# Mutating a nanobody against TonB

The target is the energy transducer TonB from Paludibaculum, possibly a single domain of it.

Target sequence: MRIILPLFALLTWGNAASVQQPCKVGGDVSTPIPIVREEPVYTQAARAARINGTVFLTLVVDETGVPAQIKVERWQLKKKRGGKLVSDPMGLDQAAIGAVGQWRFRPARKDGQLVPVRAKVEITFRQ

Starting nanobody, numbered sequentially along the chain: QVQLVESGGGLVQAGGTLKLSCAASGSWHMKRVAAWYRQAPGKQRELVASIEDTAWNQYADSVKGRFTISKDNAENTLYLRMNSLKPEDTAVYYCKAWNLNKYPFHTYWGQGTQVTVSS

Folding the sequences together gives this model.
């Protein structure tokens, strides 16, 4: 006689509890160091409009040095030096994400363990 | 689809050596970054070692000097050579790989291989 249990709901991977929350840099948490950097590609639209400036990103550098959770925090983009800030990044926000996604970091350490850490990166676009 | 299959685990005496393998299948290759993790009973999964093609290998301090990560790109296989094994190395060992073609990245885990180190 076989006992049939509805085990399909029990086949969840319990790995969510095994993933460490990102630390903040500082104190006993080392700073991740970029070891592979790729330059962003200027969009044709932004180049034609002569948009220059900086895109500010937040991310998590995971325990292997792979970037994750890359988000645009803000930008400071202008048509020319001393001009007004533009409200349309003309794809430079996505170009910055694409570039930083290709970066690799020496991961952070805490107490001899490789740990994920929150980080900020600034990407500058100049003509 | 990508599948990662670990092998080479087993029962070993303290001080012994094992070599773990993780073979990737499908039309995908382990590019640039791959890693070994482990999970002991009742503990969180932890990074053991990672390899990045253009940078240094990284190791948890608890295994540094004893474990060596390597990979064979032609065989699409990740390795972990474990020397001077200790009972505290007892865990299920998992390999992890990333699809790094386009952000956001997909990640893949193997099913794991048991390593048991008796004292």
């Amino acid at each position: 006689m076989r006992i049939i249990l509805p085990l399909f709901a029990l086949l969840t991977w319990g790995n969510a509890a095994s993933v460490q929350q990102p630390c903040k840099v500082g104190g006993d948490v080392s700073t991740p160091i970029p070891i592979v950097r790729e330059e962003p590609v200027y969009t044709q639209a932004a180049r034609a409009a002569r948009i220059n400036g900086t895109v500010f990103l937040t991310l998590v550098v995971d325990e292997t040095g792979v970037p994750a959770q890359i988000k645009v925090e803000r930008w400071q983009l202008k048509k020319k030096r001393g001009g007004k800030l533009v409200s349309d990044p003309m794809g430079l926000d996505q170009a910055a994400i694409g570039a930083v996604g290709q970066w690799r970091f020496r991961p952070a350490r805490k107490d001899g363990q490789l740990v994920p850490v929150r980080a900020k990166v600034e990407i500058t676009f100049r003509q | 689809q990508v599948q990662l299959v670990e092998s080479g685990g087993g029962l070993v005496q303290a001080g012994g050596t094992l070599k773990l393998s993780c073979a990737a299948s499908g039309s995908w290759h382990m590019k640039r970054v791959a890693a070994w993790y482990r999970q002991a009973p009742g503990k969180q999964r932890e990074l053991v070692a990672s390899i990045e093609d253009t940078a240094w290998n990284q190791y948890a301090d608890s295994v540094k000097g004893r474990f060596t990560i390597s990979k064979d790109n032609a065989e699409n296989t990740l390795y972990l050579r474990m020397n001077s094994l200790k009972p505290e190395d007892t865990a299920v060992y998992y390999c992890k790989a990333w699809n790094l073609n386009k952000y956001p990245f997909h990640t893949y885990w193997g099913q794991g291989t048991q390593v048991t180190v008796s004292s």

All structures and binding outcomes here are predictions, with no experimental measurement behind them.

## 1. Alanine 35 to serine

Mutating alanine 35 to serine in CDR1 was predicted to be deleterious. Both side chains only grazed the target's Thr64, so the added hydroxyl gained nothing there. Elsewhere, the binder's Gln44 lost contact with the target's Ser18. The starting sequence remained the working design.

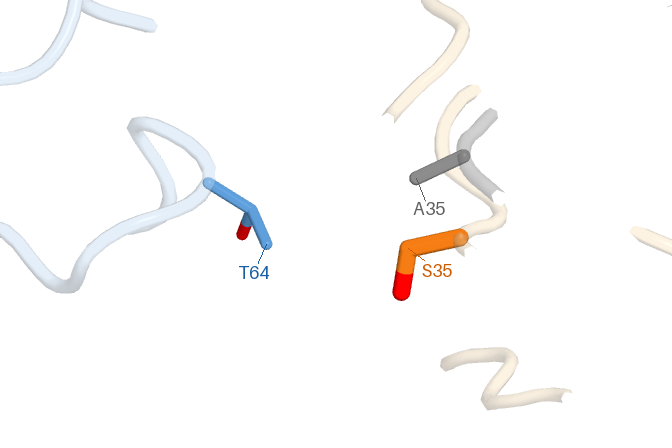
Alanine 35 to serine beside target Thr64, with the old side chain gray, the new one orange and target residues blue. Dashes in these pictures mark polar contacts in a single prediction; a bond that most other predictions lack is treated as absent in the text.

## 2. Serine 50 to asparagine

With serine 50 changed to asparagine in CDR2, the nanobody was predicted to bind worse. Serine had rested against the target's Thr64, and asparagine kept that contact while adding a hydrogen bond to its backbone. The binder's Gln44 again left the target's Ser18. A new hydrogen bond need not pay for the cost of burying a larger polar group, and the mutation was dropped.

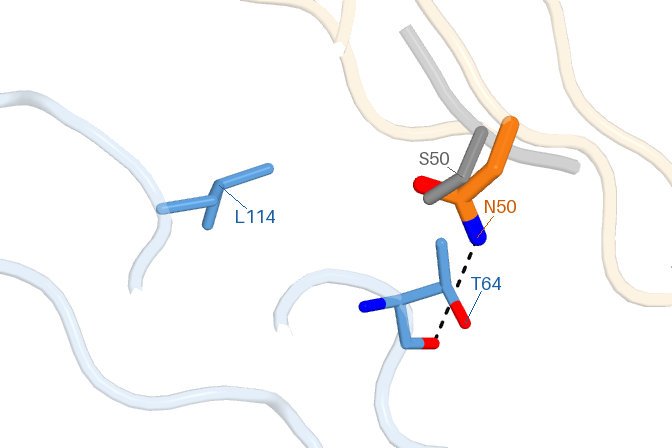
Serine 50 to asparagine, with target Thr64 and Leu114.

## 3. Serine 50 to methionine

Serine 50 to methionine made binding far less likely, by the model. The mutant could not be placed reliably on the target and was discarded. Methionine is much longer than serine, which suggests that space beside the target's Thr64 was limited.

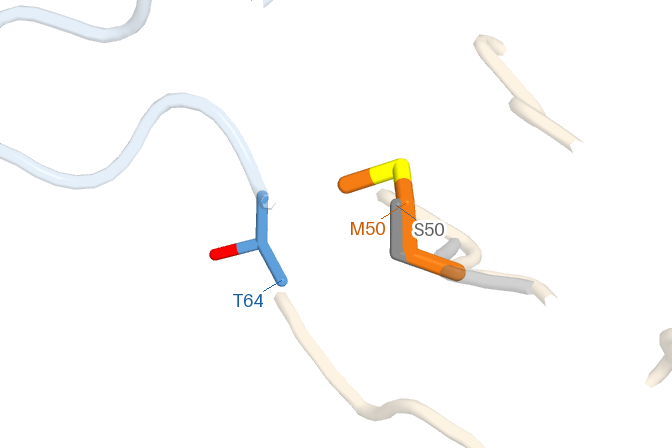
Serine 50 to methionine, with target Thr64.

## 4. Threonine 54 to aspartate

Threonine 54 to aspartate, in CDR2, was predicted to be beneficial. Threonine had only brushed the target's Val36, and aspartate made no lasting contact, while the binder's Trp56 gained one with the target's Arg104. Any benefit was probably indirect, perhaps through the shape or charge of the loop. This mutant became the working design.

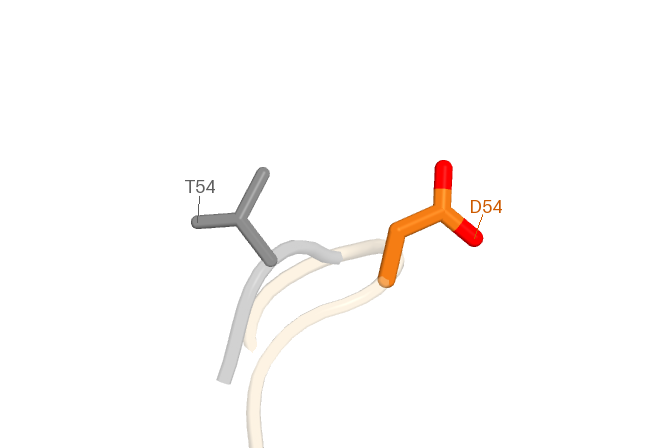
Threonine 54 to aspartate, with the old binder laid onto the new pose and no target residue near enough to draw.

## 5. Tyrosine 103 to serine

The mutant changing tyrosine 103 to serine in CDR3 was predicted to bind much worse. Tyrosine had hydrogen-bonded to the target backbone at Gln69 and Ile70, and lain against Ile70, Ile97 and Gly101. Serine retains a hydroxyl but lacks the ring's reach and surface, which may explain why no dependable complex emerged. Tyr103 stayed.

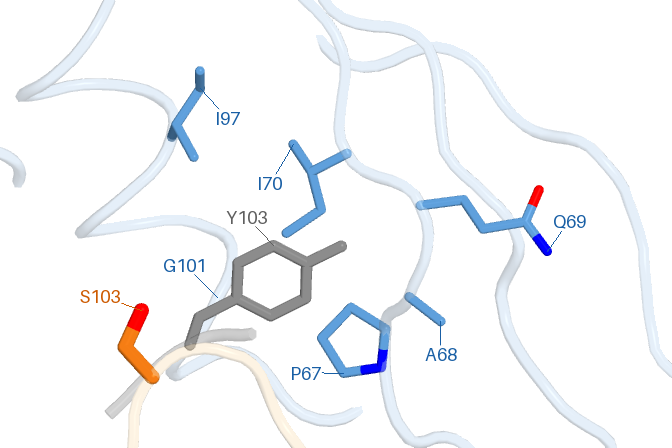
Tyrosine 103 to serine, with target Pro67, Ala68, Gln69, Ile70, Ile97 and Gly101.

## 6. Valine 33 to tryptophan and serine 50 to histidine

Together, valine 33 to tryptophan in CDR1 and serine 50 to histidine were predicted to be strongly deleterious. The original residues had sat against the target's Val66 and Thr64, respectively, and the mutant had no convincing binding mode. Both new rings could have crowded this patch, but neither can be blamed individually. Neither was kept.

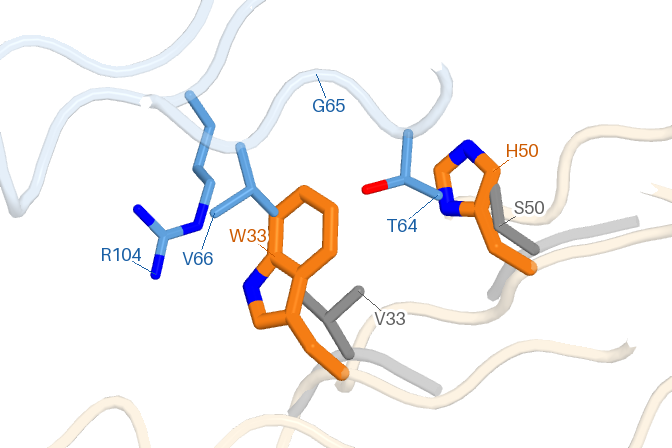
Valine 33 to tryptophan and serine 50 to histidine, with target Thr64, Gly65, Val66 and Arg104.

## 7. Phenylalanine 105 to proline

Phenylalanine 105 to proline, in CDR3, was predicted to be roughly neutral. The aromatic ring had covered the target's Val66 and Gly101, whereas proline made no persistent contact. The binder's Trp56 also parted from the target's Arg104. The contacts do not explain why these losses cost so little. The working design kept Phe105.

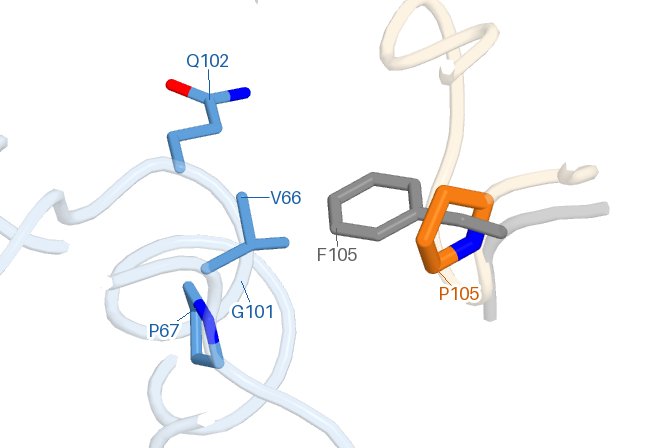
Phenylalanine 105 to proline, with target Val66, Pro67, Gly101 and Gln102.

## 8. Tyrosine 103 to asparagine

By the model, tyrosine 103 to asparagine left the nanobody far less likely to bind. Its placement became uncertain, and the mutation was dropped. An amide can form hydrogen bonds, but this short one probably could neither reach the target backbone nor replace the ring against Ile70 and Ile97.

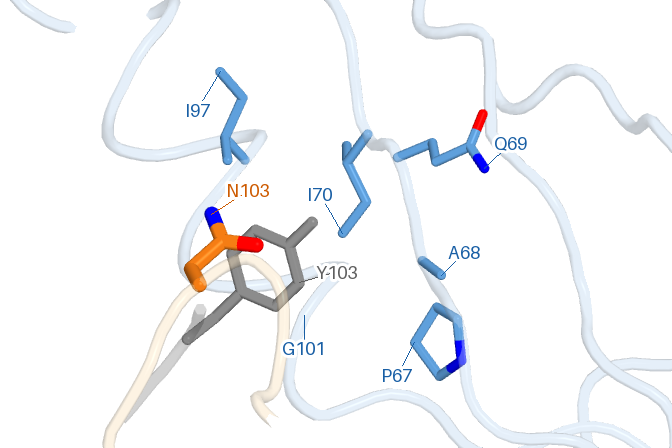
Tyrosine 103 to asparagine, with target Pro67, Ala68, Gln69, Ile70, Ile97 and Gly101.

## 9. Glutamine 58 to tyrosine

Changing glutamine 58 to tyrosine in CDR2 was predicted to be highly deleterious. Glutamine had leaned on the target's Pro107, and the mutant yielded no trustworthy complex. Aromatic rings often stack well on proline, but this one may have been too bulky for the site. It was not retained.

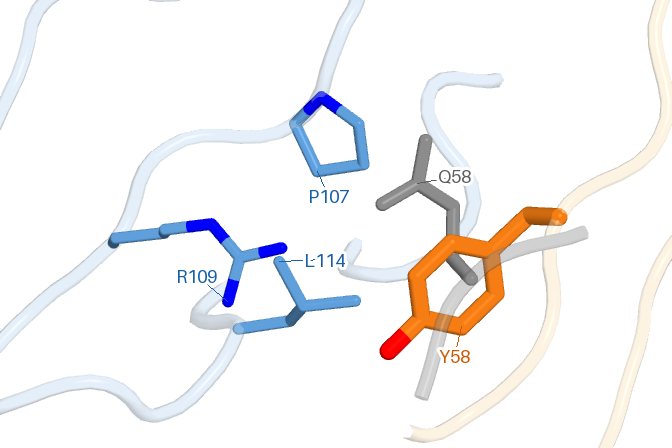
Glutamine 58 to tyrosine, with target Pro107, Arg109 and Leu114.

## 10. Serine 50 to asparagine, alongside Asp54

Serine 50 to asparagine, now in the working design carrying Asp54, was again predicted to bind worse. Asparagine once more touched the target's Thr64 and hydrogen-bonded to its backbone. No contact was lost elsewhere this time, pointing toward a cost at position 50 itself. Serine stayed.

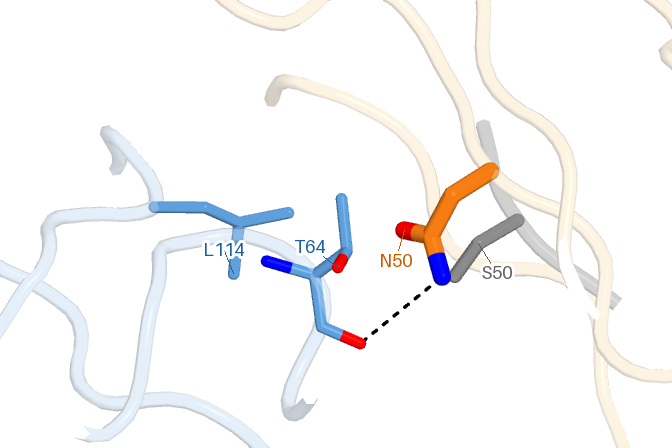
Serine 50 to asparagine, with target Thr64 and Leu114.

## 11. Glutamate 52 to aspartate

Glutamate 52 to aspartate, in CDR2, made the nanobody less likely to bind, by the model. Glutamate had lain along the target's Arg104 and formed a salt bridge with it. Aspartate hardly reached that arginine, and the binder's Trp56 lost contact with it too. The charge was unchanged, so the missing methylene apparently mattered. Glu52 was kept.

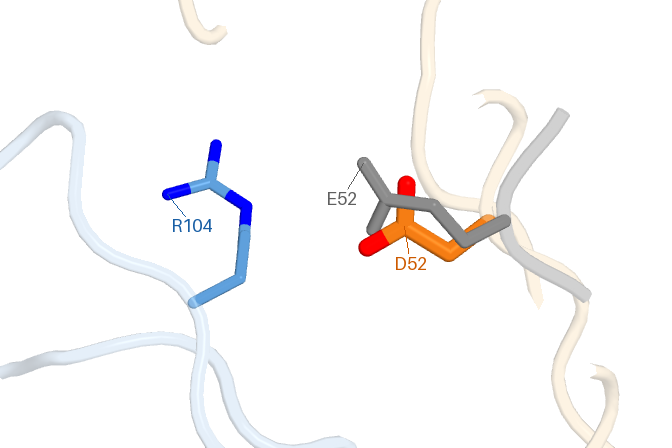
Glutamate 52 to aspartate, with target Arg104.

## 12. Tyrosine 103 to lysine

Much worse binding was predicted for tyrosine 103 to lysine. No reliable arrangement was found, and the mutant was set aside. Lysine has length, but it is flexible and charged, a poor match for the target's Ile70 and Ile97. All three substitutions here suggested a need for tyrosine's flat ring with its polar tip.

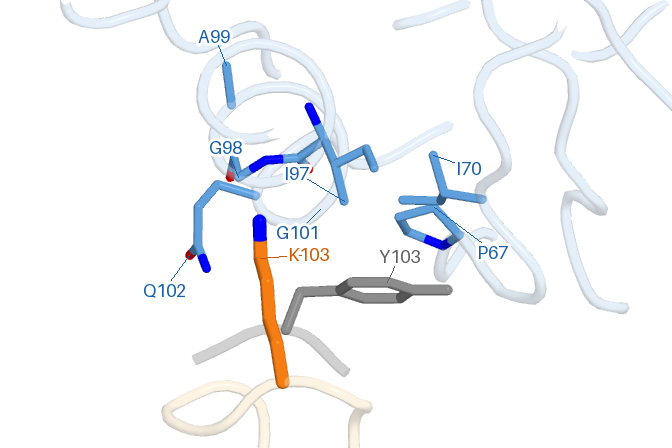
Tyrosine 103 to lysine, laid onto the earlier design's pose, with target Pro67, Ile70, Ile97, Gly98, Ala99, Gly101 and Gln102.

## 13. Arginine 32 to asparagine

Arginine 32 to asparagine, in CDR1, was predicted to be severely deleterious. Arginine had sat near the target's Arg104, so removing its charge might have relieved repulsion, yet the model could no longer position the binder with confidence. The contacts do not account for this. Arg32 remained.

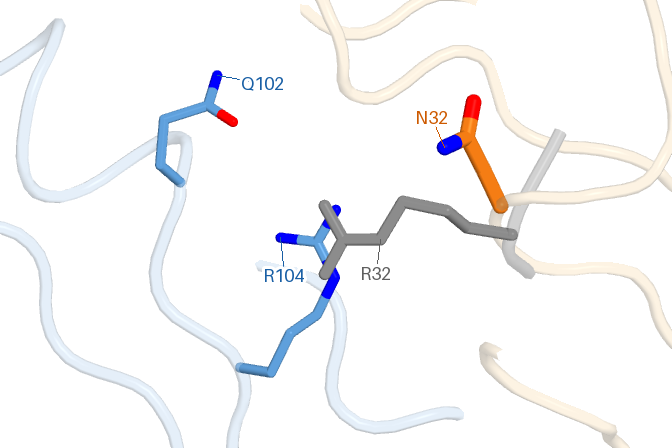
Arginine 32 to asparagine, laid onto the earlier design's pose, with target Gln102 and Arg104.

## 14. Glutamine 58 to asparagine and asparagine 101 to glycine

The mutant combining glutamine 58 to asparagine with asparagine 101 to glycine was predicted to bind better. The shorter amide at 58 preserved contact with the target's Pro107. In CDR3, Asn101 had only skimmed the target's Gln102, whereas glycine hydrogen-bonded to it through its own backbone, perhaps helped by its flexibility. Neither mutation was tested alone, so the credit cannot be divided. Both entered the working design.

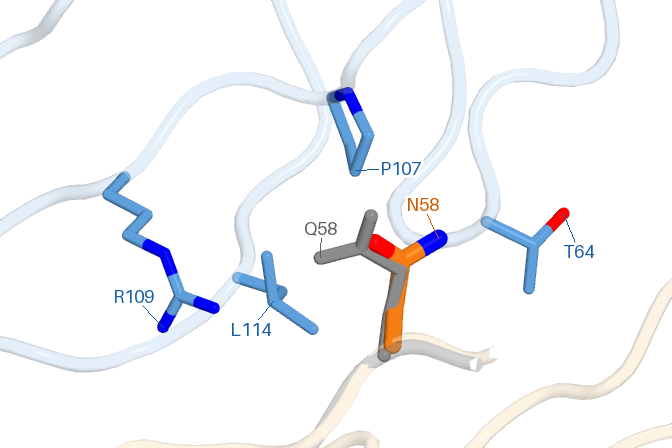
Glutamine 58 to asparagine, with target Thr64, Pro107, Arg109 and Leu114.

## 15. Serine 50 to lysine

Serine 50 to lysine was predicted to bind far worse. The model found no credible fit, and the mutation was discarded. Like methionine, lysine probably needed more room than existed beside the target's Thr64, and it brought a charge as well.

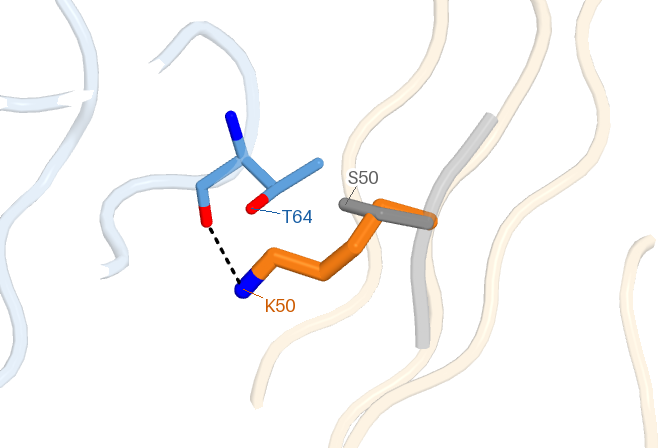
Serine 50 to lysine, with target Thr64.

## 16. Serine 50 to methionine and glycine 101 to proline

Pairing serine 50 to methionine with glycine 101 to proline made binding much less likely, by the model. No well-defined complex formed, and neither mutation was kept. Proline could have stiffened CDR3 and disturbed its backbone hydrogen bond to the target's Gln102. However, Met50 alone had been strongly deleterious in earlier predictions, so proline's effect remained unknown.

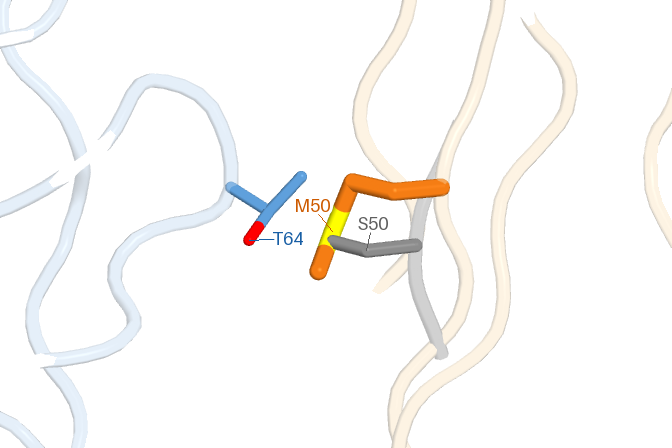
Serine 50 to methionine, with target Thr64.

## 17. Tryptophan 98 to tyrosine

For tryptophan 98 to tyrosine, in CDR3, the prediction was beneficial. Tyrosine preserved the ring contacts with the target's Thr64 and Val66 and added hydrogen bonds to Asp62 and Thr64. A smaller ring bearing a hydroxyl seemed to suit this partly polar patch.

Elsewhere, the binder's Lys96 gained a salt bridge to the target's Asp62, and its Arg45 made a backbone-to-backbone hydrogen bond with Ser18. The binder's Arg32 was no longer near the target's Arg104, and its Leu47 lost contact with Thr64. This mutant became the working design.

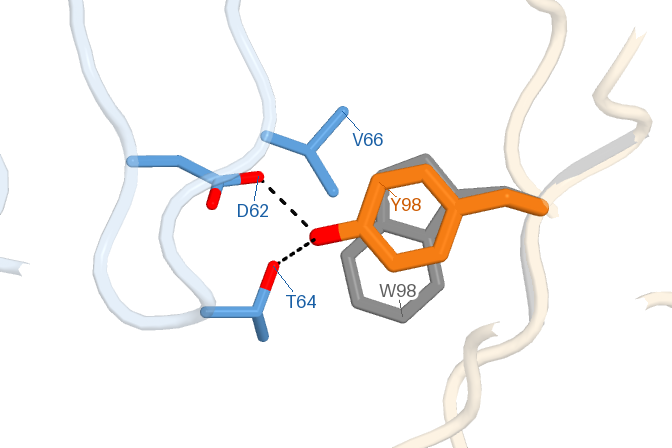
Tryptophan 98 to tyrosine, with target Asp62, Thr64 and Val66.

## What the predictions favor against TonB

The best design carried threonine 54 to aspartate, glutamine 58 to asparagine, tryptophan 98 to tyrosine and asparagine 101 to glycine. It was predicted to bind far better than the starting nanobody, with a confidently modelled interface.

Final sequence: QVQLVESGGGLVQAGGTLKLSCAASGSWHMKRVAAWYRQAPGKQRELVASIEDDAWNNYADSVKGRFTISKDNAENTLYLRMNSLKPEDTAVYYCKAYNLGKYPFHTYWGQGTQVTVSS

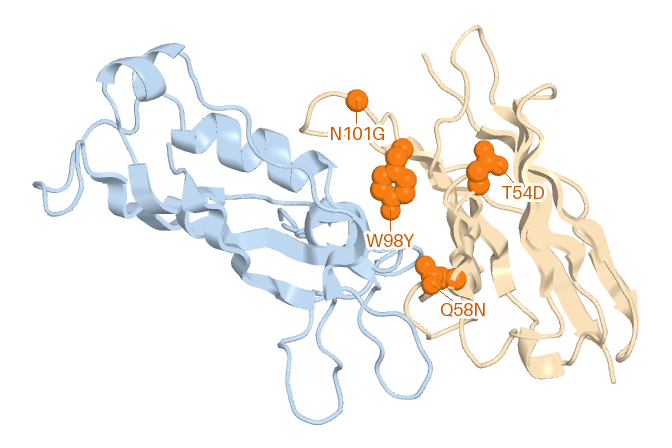
The final complex, with the target pale blue, the binder pale orange and side chains that differ from the start as orange spheres.

The predictions favor two tyrosines in CDR3, each combining ring contact with hydrogen bonding: Tyr103 at the target's Gln69, Ile70 and Ile97, and Tyr98 at its Asp62, Thr64 and Val66. They also favor a small serine at binder position 50 against the target's Thr64, and a glutamate at 52 long enough to reach its Arg104. Binder Asp54 appears to help indirectly, while Asn58 and Gly101 are supported only as a pair.

The modelled interface also uses the binder's Tyr37 and Leu47 at the target's Glu63, Trp56 and Leu100 at Arg104, Asp61 at Arg109, and Lys96 at Asp62, although none of these was varied. The binder's Phe105 appears replaceable despite its contacts.

The predictions argue against larger side chains at binder position 50, tyrosine at 58, serine at 35, shortening Glu52, and exchanging Tyr103 for a small polar or charged residue. They also disfavor asparagine in place of Arg32, even though that arginine began beside a like charge.